# Editing a minibinder against a Terrilactibacillus amidotransferase

The target, an amidotransferase from Terrilactibacillus or possibly one domain of it: MKVHIIQHVPYESPGLIEDWCHENNHALEIIKQYESDQAPNVEDVEFLVIMGGPMNIYEDNRYPWLTKEKELISDCILQGKNVFGVCLGAQLIADTLGSKIYQNKEKEIGWFPIQKCTDLNVTDHIPQELMVLHWHGDTFTLPDKATRLFESEVCENQGFIYDKHVIGLQFHVEMTEENLKEIVKHSQAEFQEKGDYIQTEQEIMKFTIPKENKTFLFGLLDKMVRK

The starting binder, 93 residues long: MDDDRSFERRSERYRRFLFYELRQFLEALYELARARGNGGDDDELEELLEEALYYYQIFMQTLELFRRFMDRHGLDFDFDDLFDYFFDDFFFQ

A model of the two together, with the target as the first chain:
């Protein structure tokens, strides 16, 4: 399958998603919005993946590529392409589906559990509870006609599926140790904030990355491709 | 803030998660002991030990999150209550 991954900053890279592409012999193209605002033609896309980033999705004036990226996401959804978004990427998908993006009641930074909300074939390999990495202050309303997949203690909408081929996850399951080091290195200002759901750098770096994150991710992506 | 049913639901979610992690740790320890008694090779024993250490580590990390959750709600963490929960669930589920 031909997979296009949109990356918004150098330090929020595809991680395990890239490994998944290589292990399954998917053709991979990474589009780096911080180097160029080039977008693929929707006809060339089979599976669109949108990574995270520090941007606010409503800052089209500051980041002109946001407008083109939202159009690409919308076109991919309408044409029945596979679409998968992480963190900012999930918020971009939700926005194109008519959702509001707004500040969550608590900023979540660090390792916290999520809960599975719905038993579907696409998520039947995922345990009821899972420890995942959080790095967000914003959330989204559930898109119309979407099914809520996951929630956390302080964020009701952690993941959704729309029309069987579109999935957005507010949290991260793609992290490698290298990716985690890069995010922590480039996000130092966020540790100056205080909150019940903000871990220290030491707590985040000492946490063993759960092996279940890879099983979650690869199983999910495999099921999206086989549909 | 969330109502009492929301607190109880979230508390139960932590306890289920901790129980899963503890069960995985104990199962790994049992398999390690069995493999050692059956003359398992060094690679098999090392793999089982690493699995046990992994589940021990994530259990302890999850336990700390649960303590913080209880503290945020003005409640003391009580290991005896948690142990009673695990014992009942482990043997009578």
């Amino acid at each position: 399958m031909k997979v296009h991954i949109i990356q918004h900053v150098p330090y929020e890279s595809p991680g395990l998603i890239e490994d998944w592409c290589h292990e399954n012999n998917h053709a991979l193209e990474i589009i780096k919005q911080y180097e160029s605002d080039q977008a693929p033609n929707v006809e060339d896309v089979e599976f669109l993946v949108i990574m995270g980033g520090p941007m606010n999705i409503y800052e089209d004036n500051r980041y002109p590529w946001l407008t083109k990226e939202k159009e690409l996401i919308s076109d991919c959804i309408l044409q029945g392409k596979n679409v998968f978004g992480v963190c900012l990427g999930a918020q971009l998908i939700a926005d194109t589906l008519g959702s509001k993006i707004y500040q969550n009641k608590e900023k979540e930074i660090g390792w916290f559990p999520i809960q599975k909300c719905t038993d579907l074939n696409v998520t039947d390999h995922i345990p009821q509870e899972l420890m995942v990495l959080h790095w967000h202050g914003d959330t989204f309303t559930l898109p119309d006609k979407a099914t809520r997949l996951f929630e956390s203690e302080v964020c009701e909408n952690q993941g959704f599926i729309y029309d069987k081929h579109v999935i957005g996850l507010q949290f991260h399951v793609e992290m490698t140790e290298e990716n985690l080091k890069e995010i922590v290195k480039h996000s130092q200002a966020e540790f100056q904030e205080k909150g019940d759901y903000i871990q220290t750098e030491q707590e985040i770096m000492k946490f063993t990355i759960p092996k279940e994150n890879k099983t979650f991710l690869f199983g999910l992506l495999d099921k999206m491709v086989r549909k | 803030m969330d109502d009492d049913r929301s607190f109880e639901r979230r508390s139960e979610r932590y306890r289920r998660f901790l129980f899963y992690e503890l069960r995985q740790f104990l199962e790994a320890l049992y398999e390690l002991a069995r493999a050692r008694g059956n003359g398992g090779d060094d690679d098999e024993l090392e793999e089982l030990l690493e699995e046990a250490l992994y589940y021990y580590q994530i259990f302890m990390q999850t336990l700390e999150l649960f303590r913080r959750f209880m503290d945020r709600h003005g409640l003391d963490f009580d290991f005896d209550d948690l142990f009673d929960y695990f014992f009942d669930d482990f043997f009578f589920q």

Binder helix 1 lies against target strand residues P113, Q115 and E129 through M131. Helix 2 follows the target's F207 to E212 stretch, crosses F112 and M131, and reaches E153 and E203. The site mixes nonpolar patches with many acidic side chains. All structures and effects on binding described here come from computer prediction, with none measured in a laboratory.

## 1. What does L65I + R72M do?

On binder helix 2, L65 rests against target F112 and M131, while R72 forms a salt bridge with E153, touches D196 and hydrogen-bonds to Y197. Predicted binding is reduced, and the variant cannot be placed reliably. Methionine lacks arginine's charge and isoleucine branches closer to the backbone than leucine, so either edit could be responsible.

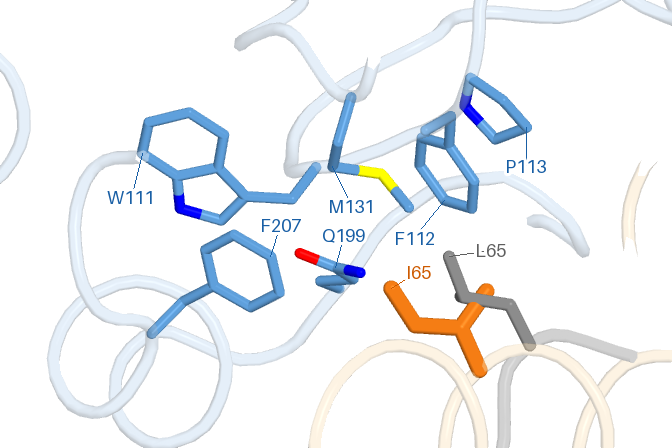
L65I near target F112, M131 and F207, with the old side chain gray, the new one orange and target residues blue. In every panel, a dashed line is a polar contact in that particular model; the text follows the consensus of the predictions, so the two can differ.

## 2. How does L65Y fare?

Tyrosine replaces the leucine lying against target F112 and M131. This is expected to hurt a great deal, and the binder's position becomes uncertain. The large, rigid ring probably does not fit the space leucine fills.

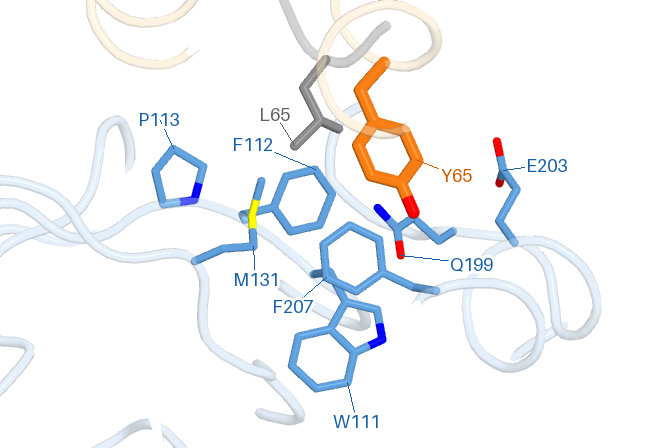
L65Y beside target W111, F112, M131 and F207.

## 3. What comes of Y54F + R72K?

Binder Y54, on helix 2, lies along target T208 and P210 through E212, hydrogen-bonding to E212 and the K211 backbone. R72 pairs with target E153. Predicted binding is weaker, with no trustworthy arrangement to inspect. Phenylalanine lacks the hydroxyl and lysine offers fewer hydrogen-bonding options than arginine; either loss may matter.

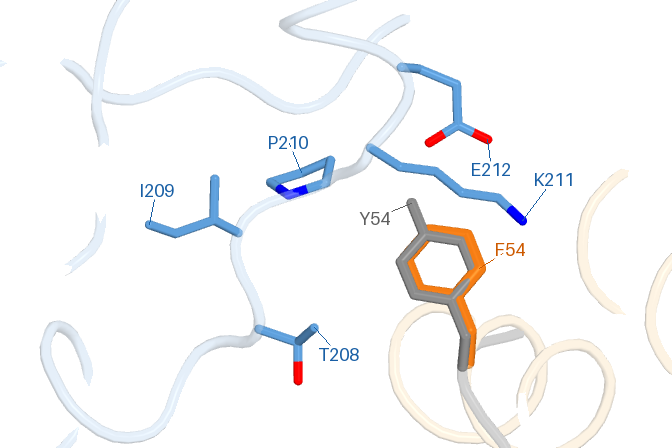
Y54F laid onto the earlier design's pose, near target T208, P210, K211 and E212.

## 4. What about Y54W?

Tryptophan replaces the tyrosine that bonds to target K211 and E212. The edit is expected to hurt, and the complex is too uncertain to read. An aromatic ring alone seems insufficient here, so tyrosine's shape or hydroxyl likely counts.

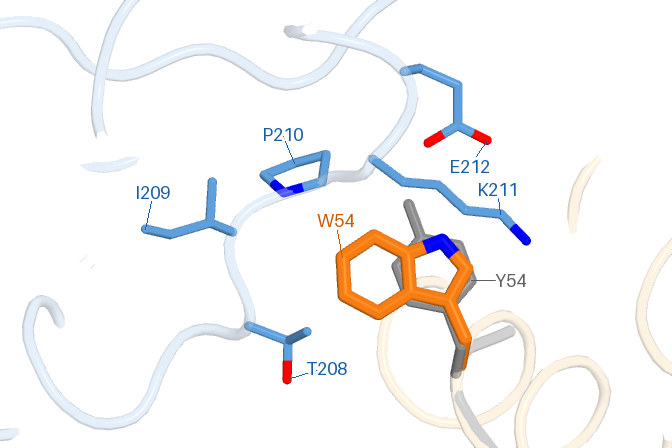
Y54W overlaid on the earlier pose, with target T208 through E212.

## 5. What happens with R13Y + L65K?

R13, on binder helix 1, touches target Q115 and forms a salt bridge with E151, while L65 meets F112 and M131. Predicted binding is much weaker, and no dependable placement emerges. Putting a charge against a nonpolar patch is plausibly costly, though the tyrosine may contribute too.

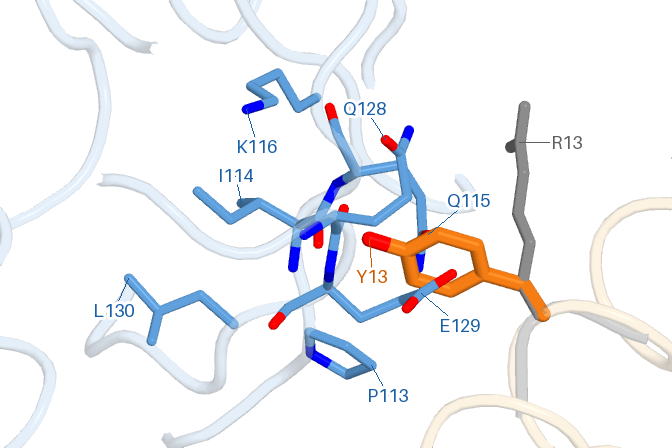
R13Y superimposed on the earlier pose, near target P113, Q115 and E129.

## 6. Where does R13V lead?

Small, nonpolar valine replaces the arginine that reaches target Q115 and E151. Predicted binding is improved, and this becomes the working design. V13 sits against target P113, Q115 and E129, and binder L65 gains contact with F207. A compact side chain may settle onto the strand surface well enough to outweigh the lost salt bridge.

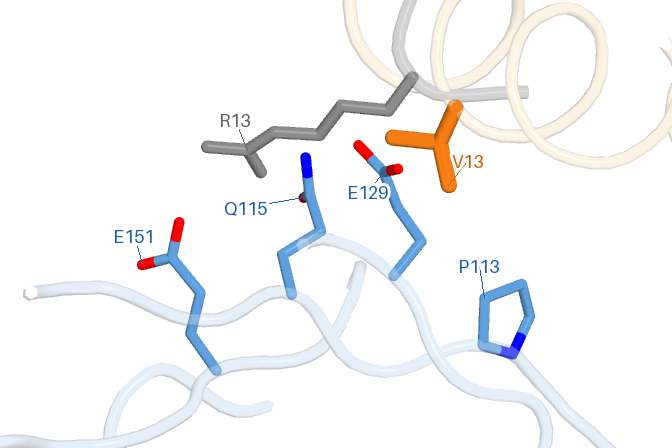
R13V among target P113, Q115, E129 and E151.

## 7. What does Q57G + L65M change?

On binder helix 2, Q57 hydrogen-bonds to target T208, and L65 now touches M131 and F207. Predicted binding is reduced, and the model does not settle on a position. Glycine removes the bonding side chain and tends to loosen helices, while methionine is more flexible than leucine. Their effects cannot be separated.

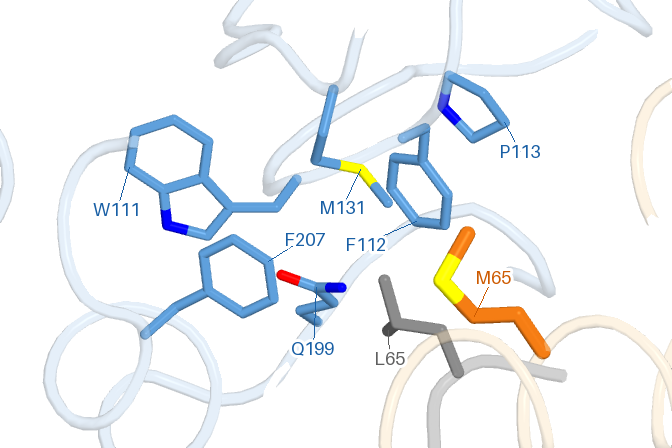
L65M near target F112, M131 and F207.

## 8. How does Y14L turn out?

Binder Y14, on helix 1, leans on target P113. Leucine here is expected to hurt badly, and it leaves the docking unresolved. Aromatic faces stack well on proline rings, an interaction leucine probably cannot reproduce.

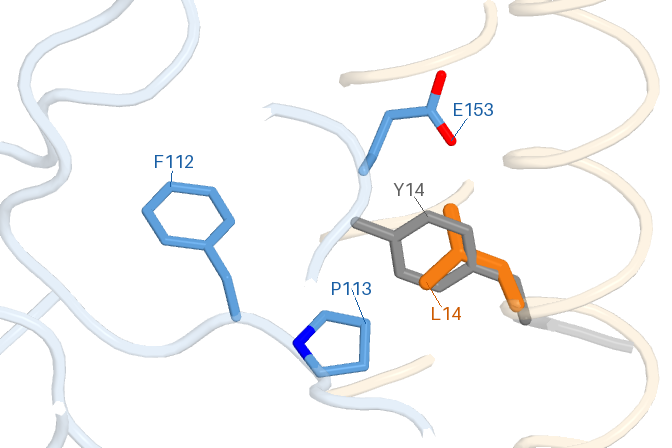
Y14L with target F112, P113 and E153.

## 9. What follows from R68V?

R68, on binder helix 2, touches target E203 and forms a salt bridge with it. With valine, predicted binding is essentially unchanged, so the working design keeps arginine. V68 makes no lasting target contact, but binder I58 meets P210, and Q61 and R72 bond to the backbones of K206 and D196, respectively. The bridge appears dispensable, perhaps because these contacts compensate.

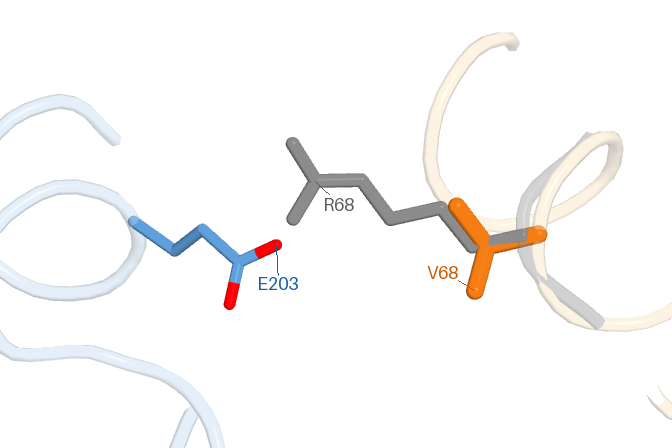
R68V opposite target E203.

## 10. What is the effect of Y55D?

Binder Y55, on helix 2, hydrogen-bonds to target E212. With aspartate, predicted binding is far weaker and the binding geometry is in doubt. The edit removes a ring and brings negative charge toward a glutamate, so repulsion is a plausible cause.

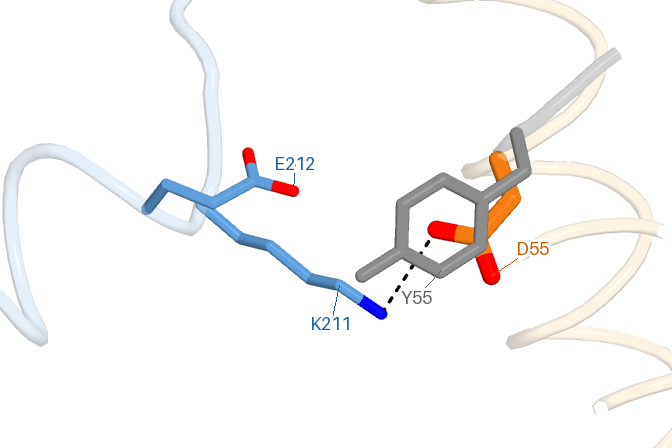
Y55D near target K211 and E212.

## 11. How does Y54L + L65Q compare?

Binder Y54 touches target P210 and bonds to K211 and E212, while L65 contacts M131 and F207. Predicted binding is sharply reduced, without a credible model of the complex. Leucine cannot make tyrosine's side-chain hydrogen bonds, and glutamine brings a polar group to a greasy patch. Both may contribute.

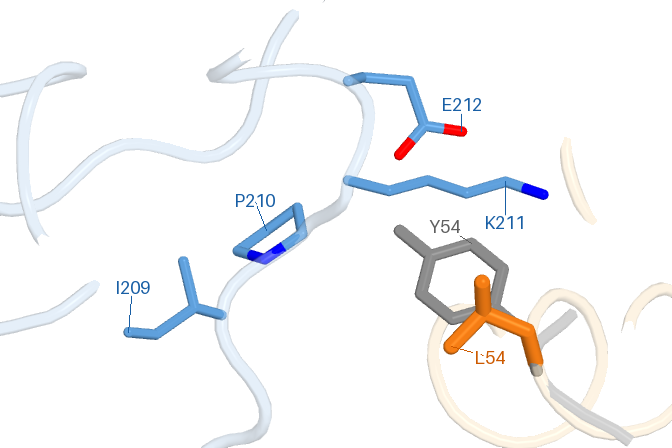
Y54L set onto the earlier pose, beside target P210, K211 and E212.

## 12. What does I58L do?

Binder I58, on helix 2, only grazes target E212. Its isomer leucine is expected to help, and the edit enters the working design. L58 rests against target T208. Moving the branch outward likely improves the fit, and leucine also favors helices more than isoleucine does.

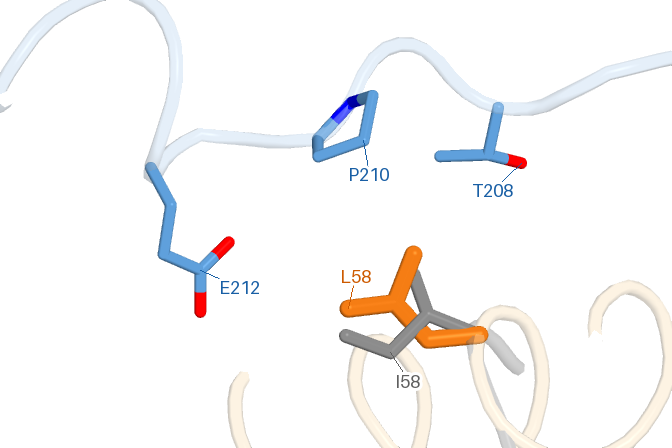
I58L with target T208, P210 and E212.

## 13. What comes of Y14R?

Arginine replaces the binder ring that covers target P113. Predicted binding is greatly reduced. R14 forms a salt bridge with target E153 and binder R10 bonds to Y197, but binder F69 and R72 lose their contact and bridge with E153, and V13 leaves E129. The new bridge seems to displace existing interactions. As with leucine, losing the ring at P113 is probably costly.

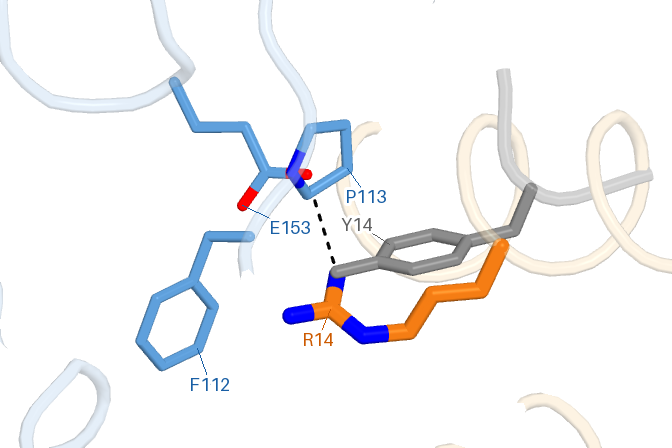
Y14R beside target F112, P113 and E153.

## 14. What happens with T62F + R68H?

On binder helix 2, T62 just brushes target M131, and R68 pairs with E203. Together the edits are expected to hurt severely, and the binder has no well-defined position. Since valine at 68 is tolerated, crowding by F62 is the likelier explanation, but neither edit is tested alone.

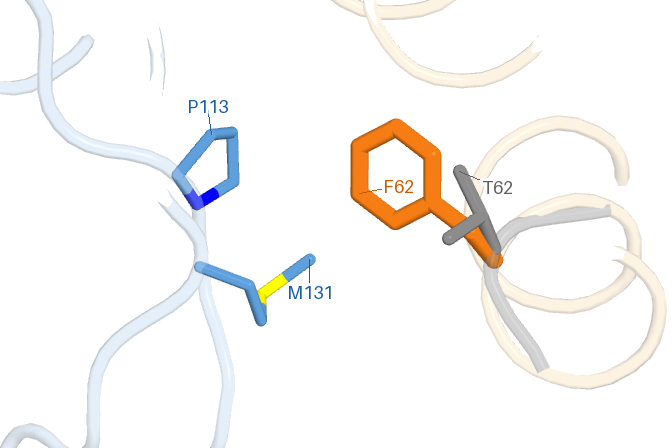
T62F near target P113 and M131.

## 15. How does R10W + L29K fare?

Both sit on binder helix 1. R10 hydrogen-bonds to target Q115 and the S152 backbone and touches E153, while L29 has no persistent target contact. Predicted binding is much stronger, and the working design takes both edits.

W10 spreads across target P113 through Q115 and E151 through E153, while K29 stays off the interface. Binder R9 gains a bond to Q115 and contact with E151, and H73 bonds to E153, though Y55 loses its bond to E212. Tryptophan's broad face plausibly drives the gain, but its share cannot be isolated from that of L29K.

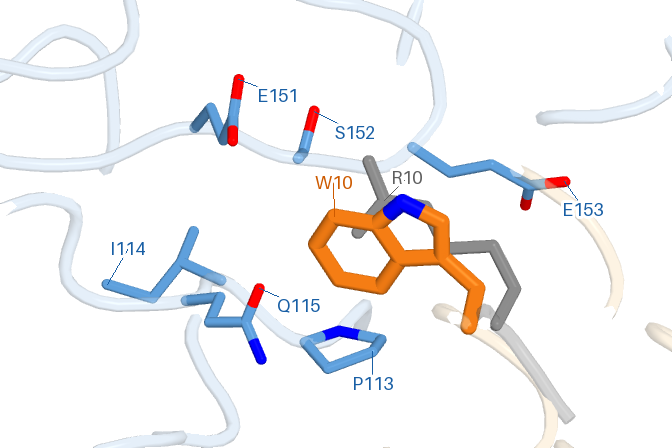
R10W against target P113 through Q115 and E151 through E153.

## 16. What about R68E?

This reverses the charge of the binder residue paired with target E203. Predicted binding is weaker. E68 sits close to E203, like charge against like, although binder Y20 gains a bond to E212 and Q61 gains bonds to T208 and the K206 backbone. Because neutral valine is tolerated, repulsion explains the result better than the missing bridge does.

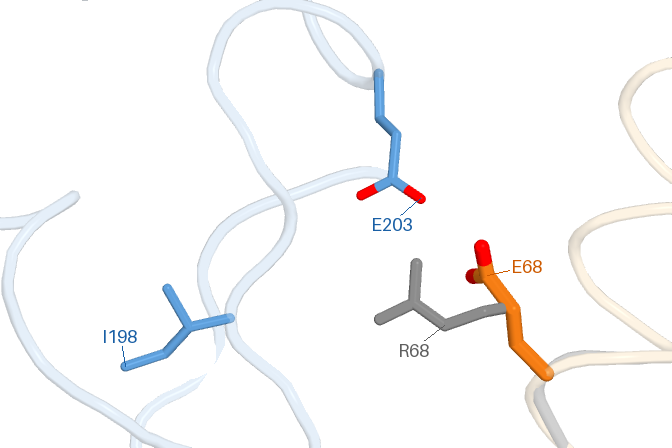
R68E near target I198 and E203.

## 17. Where does E64G lead?

Binder E64, on helix 2, makes no sustained contact with the target. Glycine leaves predicted binding about the same, and the edit is not kept. G64 is also out of contact, and any loosening of the helix seems too small to show.

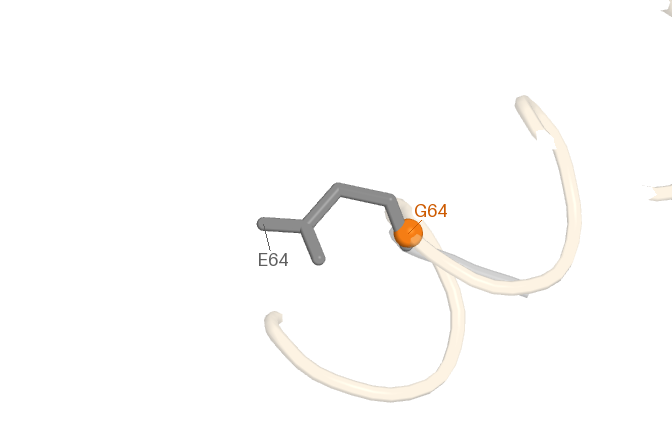
E64G, with no target residue close enough to draw.

## 18. What does R15K + D41S change?

Neither binder R15, on helix 1, nor D41, in a loop, regularly touches the target. Predicted binding is effectively unchanged, and the working design stands. The replacements also stay clear of the interface, which probably explains why they matter so little.

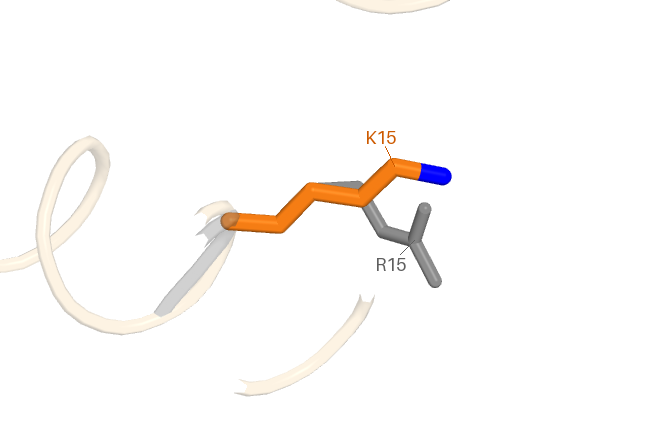
R15K, with no target residue within drawing range.

## Which design comes out best?

The round 15 design, carrying R10W + R13V + L29K + I58L, has far stronger predicted binding than the start and a confidently modelled interface.

Its sequence: MDDDRSFERWSEVYRRFLFYELRQFLEAKYELARARGNGGDDDELEELLEEALYYYQLFMQTLELFRRFMDRHGLDFDFDDLFDYFFDDFFFQ

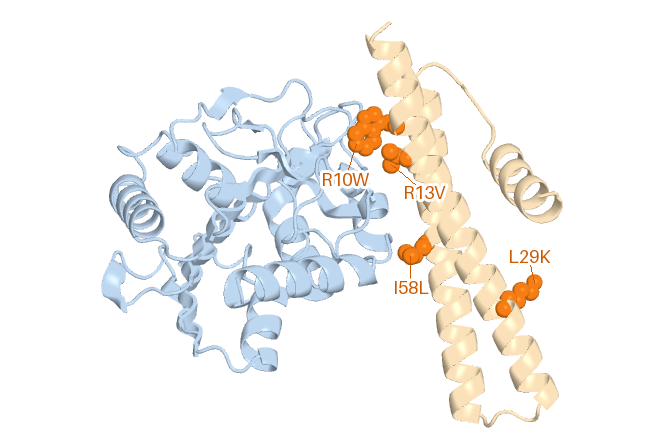
The whole final complex, with the target pale blue, the binder pale orange and side chains that differ from the start as orange spheres.

## What does this target want from a binder?

On binder helix 1, the predictions favor nonpolar coverage around target P113: compact valine at 13, tyrosine at 14 and, judging from a paired edit, broad tryptophan at 10. The unedited F17 extends that coverage to M131, while R9 and R16 pair with target E151 and E129.

On helix 2, they favor tyrosine at 54 for bonding to target K211 and E212, leucine at 58 against T208, and leucine at 65 against W111, M131 and F207. Binder Q61 bonds to the T208 backbone, and F69, R72 and H73 gather around target E153. Keeping R72 is the cautious choice, though it is only ever changed alongside another residue.

The predictions disfavor acidic side chains at binder 55 and 68, near target glutamates, as well as loss of the ring at 14 and extra bulk at 65 or possibly 62. Salt bridges alone are a poor guide: those at 13 and 68 can be given up, while adding one at 14 accompanies a large predicted loss.